# Editing an antibody Fv against a Bradyrhizobium DUF6894 protein

The starting design was an antibody Fv modelled across the helices and strands of its target, a DUF6894 family protein from Bradyrhizobium, or possibly one domain of it. All structures and outcomes here were computed by structure prediction, not measured in an assay.

Target sequence: MLLCTYSISDLTEFESDLAPIILDRDEAQEFASVLAQEILAEMPELICKGMCIVVYDEDGNAIAHAPLGAWQ

Starting design: VH: EVKLQESGPGLVAPSQSLSITCTVSGFSLSVQAVNWVRQPPGKGLEWLGMIDLFDKELYNSALKSRLSISKDNSKSQVFLKMNSLQTDDTARYYCAREGLIEQPLAMAYWGQGTSVTVSS VL: DIELTQSPASLAVSLGQRATISCRASKSLLSKGFNLLFWYQQKPGQPPKLLIYLASNRASGVPDRFWGSGSGTDFTLNIHPVEEEDAATYYCQHIDLNTVTFGAGTKLEIK

Backbone model:
């Protein structure tokens, strides 16, 4: 178990403030996908805005990401 | 709207087992963790354990040998089992959900709790 | 094993005055720039209600007369001005990687 952080980012210019989450390293990708689905359920207007959830490990390395939305 | 509701036996004899069910709505157990907390009458809060979206279980180390937490995602139910009950296990038992997007790591949503009395 | 020591065990405060409730941890609660400390209010016959998360952030719907401060091992919950509906017991709580710990509680009464 690690104290990870996550943000919403367009992977270029914008990144939200980091929030903490406690995860095993191998859970980070599934967490990113689950969180993206929850955000879109609450804020469907974020579909197709080029945003991703990014999860970082204790050292600040990106270890997972998931898009807010899907290409059809 | 997020809701949690506990249901349990009310009265249990010493040395028997306790089973409590937390029924949730407004969220999925496949995406959110649930904690168990108890409170003896007139006393403070005691964390018992949790089960997360990955089916990972954590327990209060002092009670670990007597506790089991499980869930059924399709029924939206979380289960607490405690063995070898004694009178000092008399308490109100709560289930609570952590915040995810807002209020991360906090127990942001609580059920009303269910009262359990351990008495012969 | 982290211990949380709340003080005082109880206090009585006049309407409109300030209440200050302390929570002291046996080791630092600061991890990766976050103070992993939470405050709850509990009124008789009700479940706990989240007030403050990550030491200083107000939960949704909590009035700004409540605020948390502190870092590391020493934390406070402040209430100003105190109102009649604030009569309750207040708990601090910590989470680490493996466990959750509550303080013993502080009972606030209104004079």
């Amino acid at each position: 178990m690690l104290l990870c952080t996550y943000s919403i980012s367009d992977l270029t210019e914008f990144e939200s403030d980091l929030a903490p989450i406690i995860l095993d390293r191998d859970e980070a990708q599934e967490f990113a996908s689950v969180l993206a689905q929850e955000i879109l359920a609450e804020m469907p207007e974020l579909i197709c805005k080029g945003m991703c959830i990014v999860v970082y490990d204790e050292d600040g390395n990106a270890i997972a990401h998931a898009p807010l939305g899907a290409w059809q | 709207e997020v809701k949690l509701q506990e249901s349990g036996p009310g009265l249990v004899a010493p040395s028997q087992s306790l089973s409590i069910t937390c029924t949730v709505s407004g969220f999925s157990l496949s995406v959110q963790a649930v904690n168990w907390v108890r409170q003896p009458p007139g006393k403070g809060l005691e964390w018992l354990g949790m089960i997360d979206l990955f089916d990972k279980e954590l327990y209060n180390s002092a009670l670990k040998s007597r506790l089991s937490i499980s869930k059924d995602n399709s029924k939206s139910q979380v289960f607490l089992k405690m063995n070898s009950l004694q009178t000092d296990d008399t308490a109100r038992y709560y289930c609570a959900r952590e915040g995810l997007i807002e209020q991360p790591l906090a127990m942001a949503y609580w059920g009303q709790g269910t009262s359990v009395t351990v008495s012969s | 094993d982290i211990e949380l020591t709340q003080s005082p065990a109880s206090l009585a405060v006049s309407l409109g005055q300030r209440a200050t409730i302390s929570c002291r941890a046996s080791k630092s609660l600061l991890s990766k720039g976050f103070n992993l400390l939470f405050w709850y209010q509990q009124k008789p016959g009700q479940p706990p209600k989240l007030l403050i998360y990550l030491a200083s952030n107000r939960a949704s719907g909590v009035p700004d007369r409540f605020w948390g401060s502190g870092s590391g091992t020493d934390f406070t919950l402040n209430i100003h001005p105190v109102e009649e509906e604030d009569a309750a017991t207040y708990y601090c709580q910590h989470i680490d990687l493996n466990t959750v710990t509550f303080g013993a509680g502080t009972k606030l009464e209104i004079k």

Binder residues carry the prefix H: (heavy chain) or L: (light chain), and target residues have none. Numbering is sequential along each chain and follows no antibody scheme.

The heavy chain lay against a helical surface, where hydrophobic Phe31, Val34, Leu35 and Ile39 sat among acidic Glu27, Glu30, Glu38 and Glu42. The light chain and part of CDR-H3 covered the strands around Leu3, Pro20 and Ile22. Each step modified the running best, initially the starting design, and was compared with it.

## Step 1: H:Pro104, H:Leu105 and L:Leu97

The edits were H:Pro104 to Gly, H:Leu105 to Phe and L:Leu97 to Arg. Both CDR-H3 residues had rested on Pro20, with H:Leu105 also reaching Ile22, while L:Leu97 in CDR-L3 had covered Met1, Leu2, Leu3 and Ile22.

The variant was predicted to bind far worse and was dropped. It could not be placed reliably, so its contacts were unknown. A looser loop, added bulk or a charge on a hydrophobic patch could each have contributed.

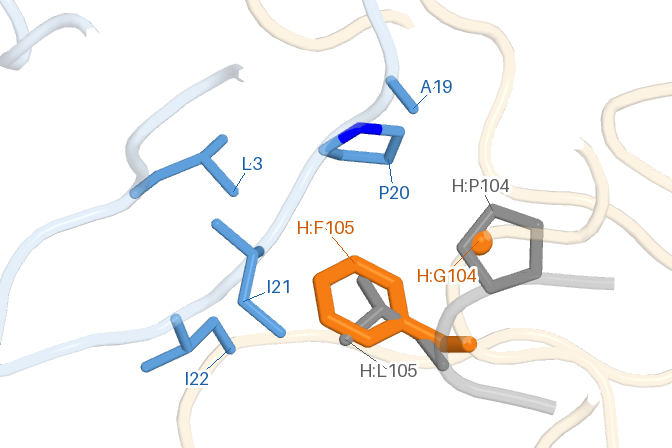
H:Leu105 to Phe and H:Pro104 to Gly near Pro20 and Ile22, with old side chains in gray, new ones in orange and target residues in blue. These views use one predicted model apiece and draw its polar contacts as dashes; the description keeps to bonds found in a majority of the models.

## Step 2: H:Phe54, H:Leu105 and L:Phe34

This step combined H:Phe54 to Glu, H:Leu105 to Trp and L:Phe34 to Tyr. In CDR-H2, H:Phe54 had packed against Leu23, Glu27, Glu30 and Phe31. H:Leu105 had touched Pro20 and Ile22, and L:Phe34 in CDR-L1 had spanned Thr5, Leu18, Ala19 and Pro20.

The modelled interaction got much weaker, and the starting design stayed. No dependable pose emerged. Glutamate may have been repelled by Glu27 and Glu30, and tryptophan may have crowded the strand, but the effects could not be separated.

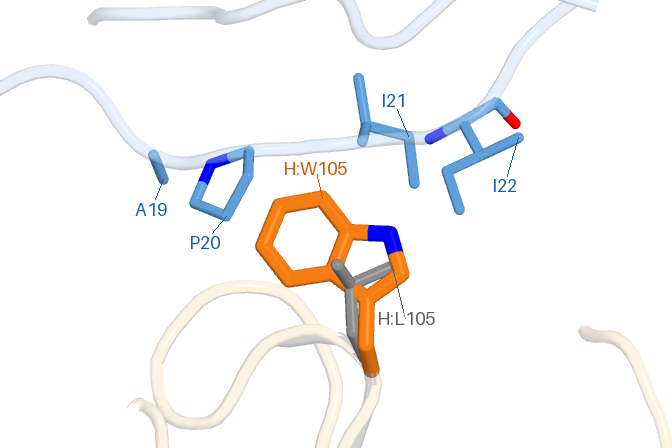
H:Leu105 to Trp near Pro20 and Ile22, with the variant laid onto the earlier design's pose.

## Step 3: H:Pro104, L:Phe34 and L:Leu97

The edits were H:Pro104 to Tyr, L:Phe34 to Leu and L:Leu97 to Arg. The first two positions had shared Pro20, and the third had covered Met1 to Leu3 and Ile22.

This variant underperformed in silico and was set aside. H:Tyr104 reached Tyr6, Ala19 and Pro20, but L:Leu34 kept only Pro20. L:Arg97 formed a salt bridge with Glu58 and retained Met1 while giving up the rest of its patch, and H:Leu105 lost Ile22. The new contacts apparently did not repay the lost hydrophobic packing.

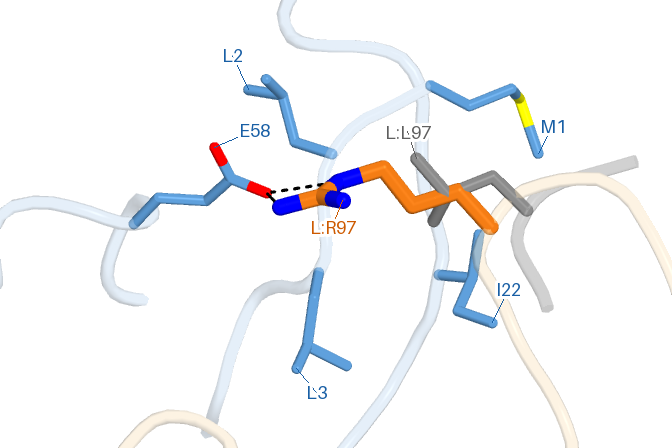
L:Leu97 to Arg, with Met1, Leu2, Leu3, Ile22 and Glu58.

## Step 4: H:Phe54, L:Leu54 and L:Leu97

Next came H:Phe54 to His, L:Leu54 to Gln and L:Leu97 to Trp. The old residues had touched, respectively, the surface around Phe31, the ring of Pro20 and the patch around Leu3.

The combination was computed to be strongly unfavorable and was discarded. Its position on the target was uncertain, leaving no contacts to interpret. Two hydrophobic side chains had become polar and another much larger, and any of these might have disturbed the fit.

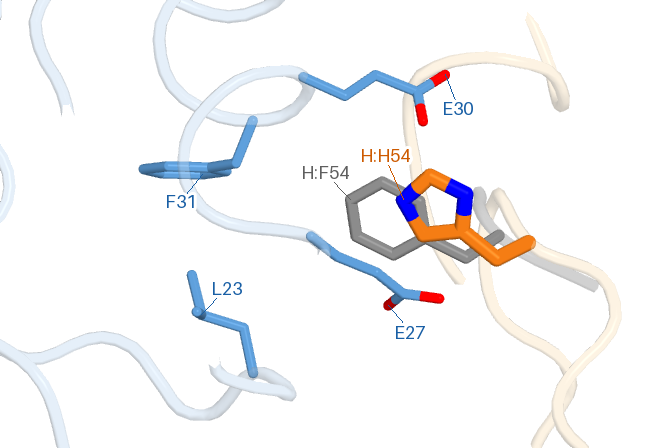
H:Phe54 to His, with Leu23, Glu27, Glu30 and Phe31.

## Step 5: H:Leu100, H:Ile101 and L:Phe34

The edits were H:Leu100 to Gly, H:Ile101 to Leu and L:Phe34 to Trp. H:Leu100 had packed against Phe31 and Leu35, with a backbone hydrogen bond to Tyr6. H:Ile101 had met Glu38 and Ile39, and L:Phe34 had lain over Thr5 and Leu18 to Pro20.

The design was predicted to bind more weakly and was not kept. H:Gly100 only grazed Tyr6, and H:Leu101 left the helix for that same residue. L:Trp34 preserved the old contacts, although L:Lys32 lost its hydrogen bond to the Glu58 backbone. The loss of CDR-H3 packing on the helix seemed the likeliest cause.

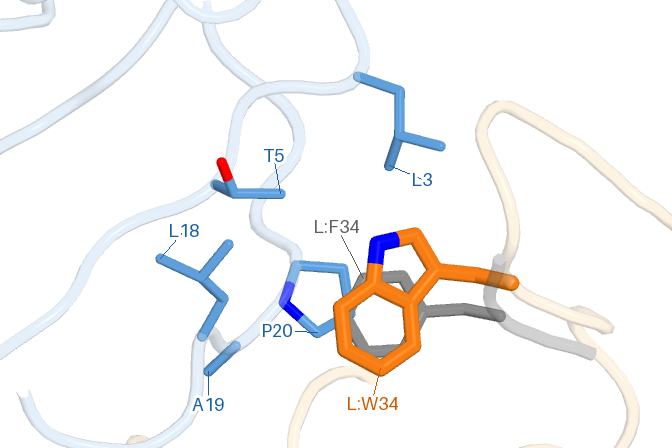
L:Phe34 to Trp, with Thr5, Leu18, Ala19 and Pro20.

## Step 6: H:Val31

The single edit was H:Val31 to His, in CDR-H1. The valine had touched only Val34.

The variant outperformed the starting design in silico and became the running best. H:His31 kept Val34, extended to Gln37 and Glu38, and hydrogen-bonded to Glu38. Histidine probably suited this boundary between hydrophobic and acidic surface because its ring can both pack and donate a hydrogen bond.

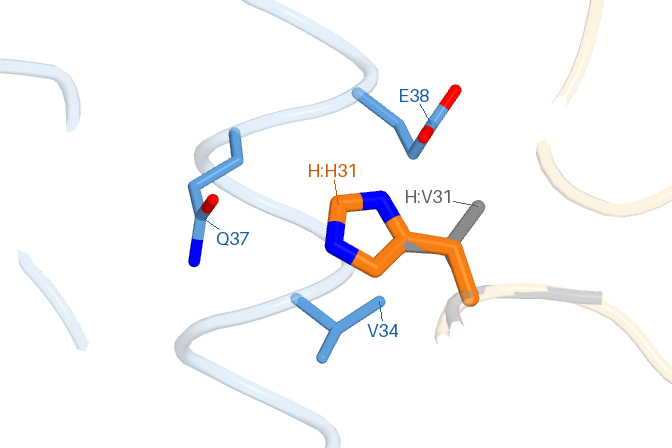
H:Val31 to His, with Val34, Gln37 and Glu38.

## Step 7: H:Asp52, H:Glu102 and L:Leu97

This step joined H:Asp52 to Thr, H:Glu102 to His and L:Leu97 to Val. H:Asp52 had sat near the like-charged Glu27, H:Glu102 had made no consistent contact, and L:Leu97 had covered Met1 to Leu3 and Ile22.

The modelled interaction got stronger, and all three edits were carried forward. H:Thr52 merely brushed Met1, H:His102 packed against Glu42 and hydrogen-bonded to it, and L:Val97 held the whole patch. H:Leu105 gained Ile21, while H:Leu100 lost its bond to Tyr6. Removing negative charge opposite an acidic surface plausibly helped, though no edit was tested alone.

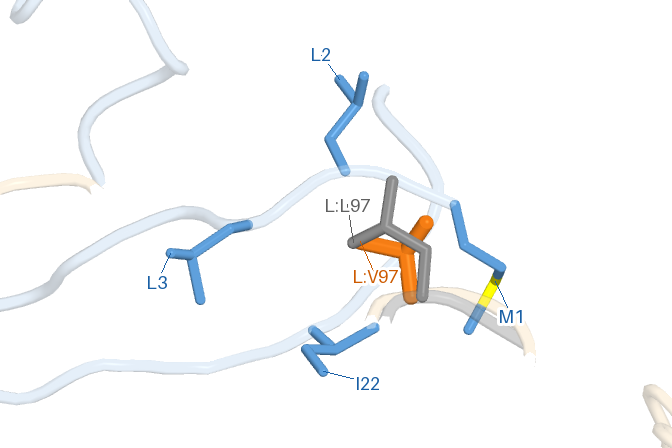
L:Leu97 to Val, with Met1, Leu2, Leu3 and Ile22.

## Step 8: H:Leu53

The edit H:Leu53 to Gly changed a CDR-H2 residue that lay against Phe31 and Val34.

Predicted binding was worse, so the leucine stayed. Glycine made no lasting contact, and H:His31 traded its bond to Glu38 for one to Glu30 and lost Gln37. The leucine probably both covered hydrophobic surface and helped hold the neighboring loops in place.

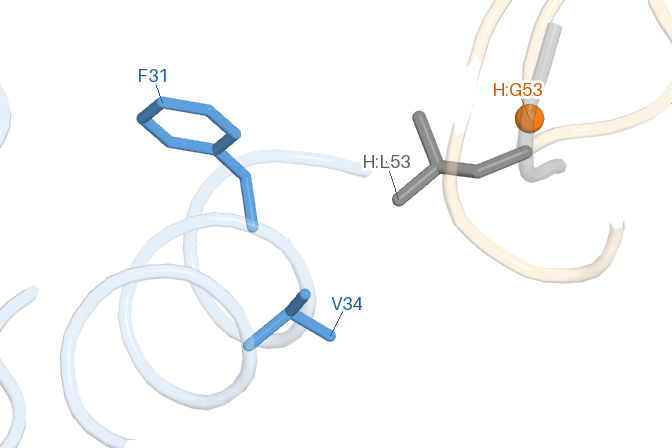
H:Leu53 to Gly, with Phe31 and Val34.

## Step 9: L:Lys32

In CDR-L1, the edit was L:Lys32 to Leu. The lysine had packed against Leu3 and Glu58 and hydrogen-bonded to the Glu58 backbone.

Predicted binding was essentially unchanged, and the running best stood. L:Leu32 kept the packing and added Cys4 but lacked the hydrogen bond, which suggested a roughly even trade.

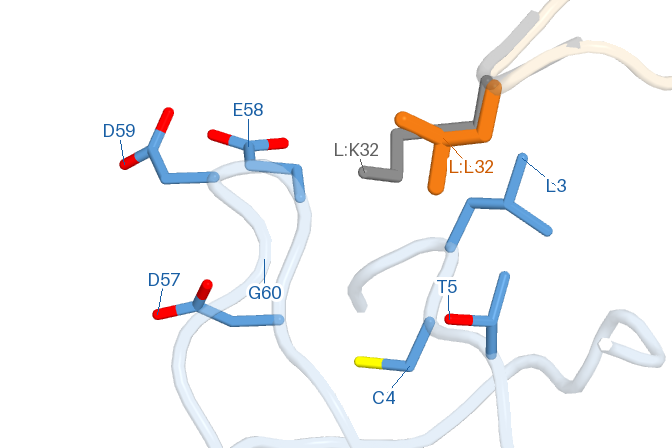
L:Lys32 to Leu, with Leu3, Cys4 and Glu58.

## Step 10: H:Phe54, H:Pro104 and L:Phe34

The edits were H:Phe54 to Asn, H:Pro104 to Phe and L:Phe34 to Ser. H:Phe54 had rested on Glu27, Glu30 and Phe31, H:Pro104 on Pro20, and L:Phe34 on Thr5 and Leu18 to Pro20.

The variant underperformed badly in silico and was dropped. H:Asn54 hydrogen-bonded to Asp26 and touched Glu27 but left Phe31. H:Phe104 moved to Tyr6 and Ala19, and L:Ser34 scarcely reached Pro20. H:Leu53 also lost Val34, and H:His31 shifted toward Glu30. Small polar residues apparently could not stand in for the two aromatic rings, though the proline edit may have shared the cost.

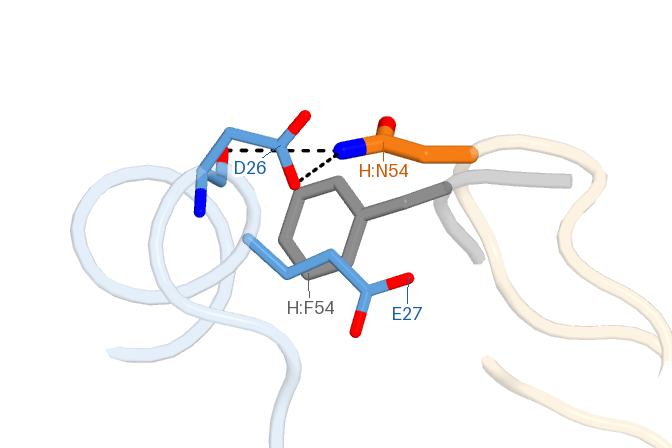
H:Phe54 to Asn near Asp26 and Glu27, with the old binder laid onto the new pose.

## Step 11: H:Thr52, H:Phe54 and L:Asp96

This step made the edits H:Thr52 to Phe, H:Phe54 to Ser and L:Asp96 to Leu. H:Thr52 had brushed Met1, H:Phe54 had packed against Glu27, Glu30 and Phe31, and L:Asp96 had grazed Ile22.

The design was predicted to bind far more weakly, leaving the running best in place. H:Phe52 packed against Met1, H:Ser54 hydrogen-bonded to Glu27, and L:Leu96 remained peripheral. As in step 10, H:Leu53 lost Val34 and H:His31 shifted toward Glu30. The repeated pattern suggested that H:Phe54 helped seat the heavy chain on the helix.

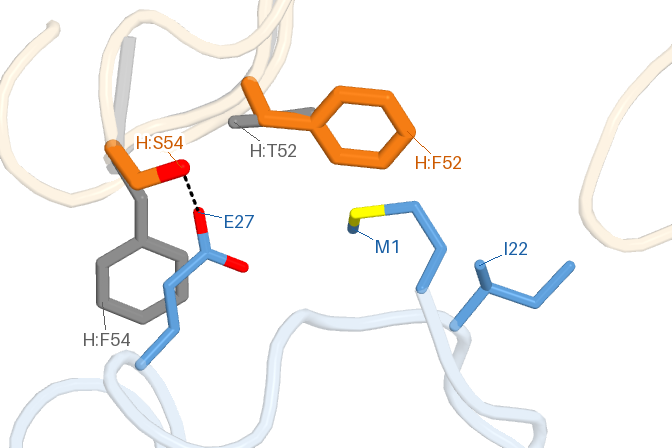
H:Phe54 to Ser and H:Thr52 to Phe near Met1, Ile22 and Glu27, with the old binder laid onto the new pose.

## Step 12: H:Gln32, H:Glu98 and L:Lys32

The edits were H:Gln32 to Tyr, H:Glu98 to Thr and L:Lys32 to Leu. H:Gln32 had only skimmed Glu38, H:Glu98 had no regular partner, and L:Lys32 had engaged Leu3 and Glu58.

The set was computed to be favorable and became the running best. H:Tyr32 packed against Glu38 and hydrogen-bonded to it, while H:Leu100 lost a contact there. H:Thr98 stayed clear of the target, and L:Leu32 touched Leu3, Cys4 and Glu58. Because that leucine alone had been neutral in step 9, the gain probably came from the tyrosine, the removal of another negative charge, or both.

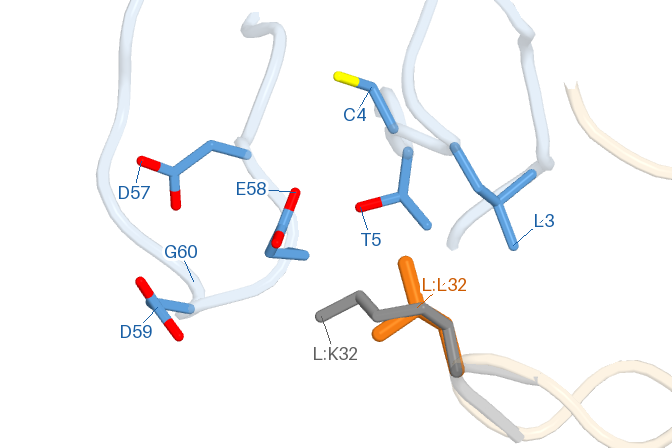
L:Lys32 to Leu, with Leu3, Cys4 and Glu58.

## Step 13: H:Ser30

The edit H:Ser30 to Leu altered a CDR-H1 residue in marginal contact with Val34.

The modelled interaction held about level, and serine was retained. Leucine likewise only grazed Val34, probably lying too far out to add useful packing.

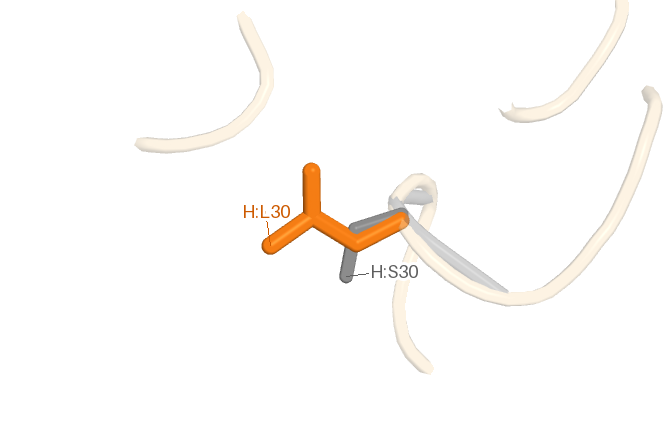
H:Ser30 to Leu, with no target residue close enough to be drawn.

## Step 14: L:Ser31

In CDR-L1, the edit was L:Ser31 to His. The serine had just reached Leu3.

The variant performed much like the running best in silico and was not adopted. Histidine did pack against Leu3, so the contacts did not explain the lack of gain.

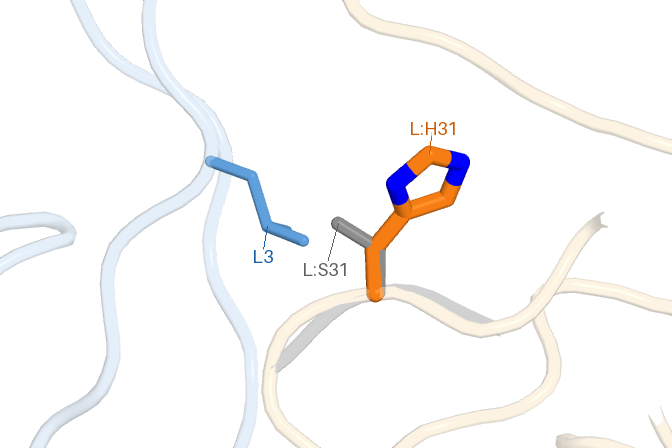
L:Ser31 to His, with Leu3.

## Step 15: L:Asp96

The edit was L:Asp96 to Val, at a CDR-L3 position that only skimmed Ile22.

It was computed to be about neutral, and aspartate stayed. Valine made the same faint contact. Removing an acid evidently did little here, perhaps because it faced no nearby target carboxylate.

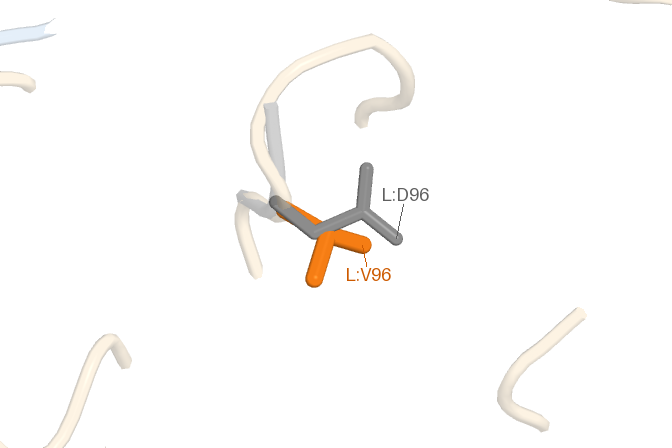
L:Asp96 to Val, with no target residue close enough to be drawn.

## Step 16: H:His102

The edit H:His102 to Tyr replaced a ring that had packed against Glu42 and hydrogen-bonded to it.

The variant was predicted to bind about equally well, and histidine was kept. H:Tyr102 preserved the packing without the bond, and H:Leu100 regained Glu38. Either the changes offset each other or the bond contributed little.

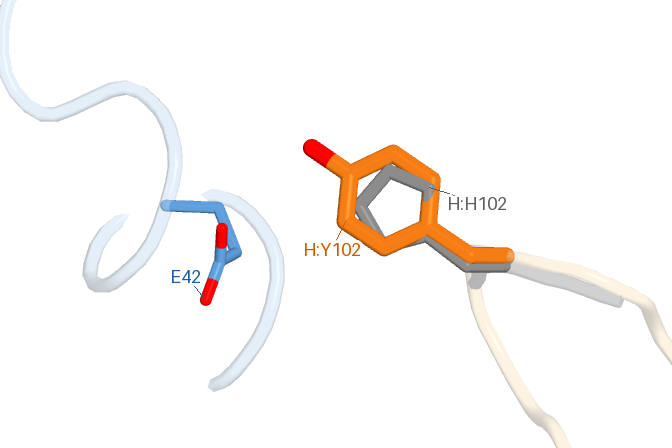
H:His102 to Tyr, with Glu42.

## The final design

The overall best was the design from step 12, which had a confidently modelled interface and was predicted to bind far better than the start. It carried H:Val31 to His, H:Gln32 to Tyr, H:Asp52 to Thr, H:Glu98 to Thr, H:Glu102 to His, L:Lys32 to Leu and L:Leu97 to Val.

Final sequence: VH: EVKLQESGPGLVAPSQSLSITCTVSGFSLSHYAVNWVRQPPGKGLEWLGMITLFDKELYNSALKSRLSISKDNSKSQVFLKMNSLQTDDTARYYCARTGLIHQPLAMAYWGQGTSVTVSS VL: DIELTQSPASLAVSLGQRATISCRASKSLLSLGFNLLFWYQQKPGQPPKLLIYLASNRASGVPDRFWGSGSGTDFTLNIHPVEEEDAATYYCQHIDVNTVTFGAGTKLEIK

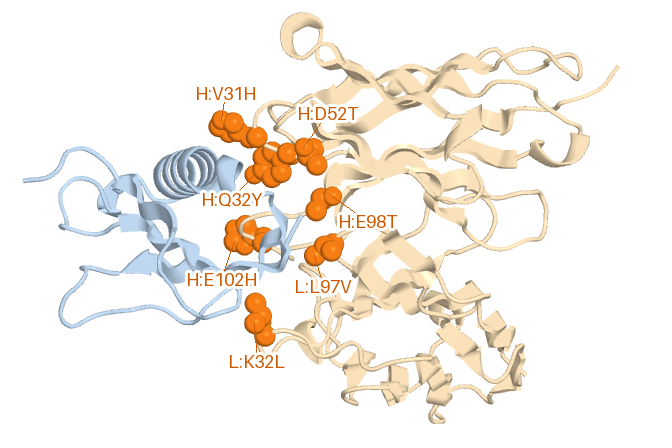
The whole final complex, with the target in pale blue, the binder in pale orange and side chains that differ from the start as orange spheres.

## What the target wants from a binder

The predictions favored hydrophobic packing at the center of the site. On the helices, H:Leu53, H:Phe54, H:Leu100 and H:Ile101 covered Phe31, Val34, Leu35 and Ile39. On the strands, H:Pro104, H:Leu105 and L:Leu54 met Pro20, along with an aromatic ring from L:Phe34, while L:Ile95 and an aliphatic residue at L:97 met Ile22. Of these assignments, only H:Leu53 was tested by a single edit.

Along the acidic rim, the predictions favored rings able to donate hydrogen bonds: H:His31 and H:Tyr32 at Glu38, and histidine or tyrosine at H:102 beside Glu42. H:Lys56 supplied a salt bridge to Asp24. Single edits at H:30, L:31, L:32 and L:96 made little difference.

The computed results argued against acidic side chains facing the helical glutamates, glycine at packing positions, and polar replacements for H:Phe54. Arginine at L:97 and bulky aromatics at H:104, H:105 or L:97 also appeared only in variants predicted to bind worse, though always alongside other edits.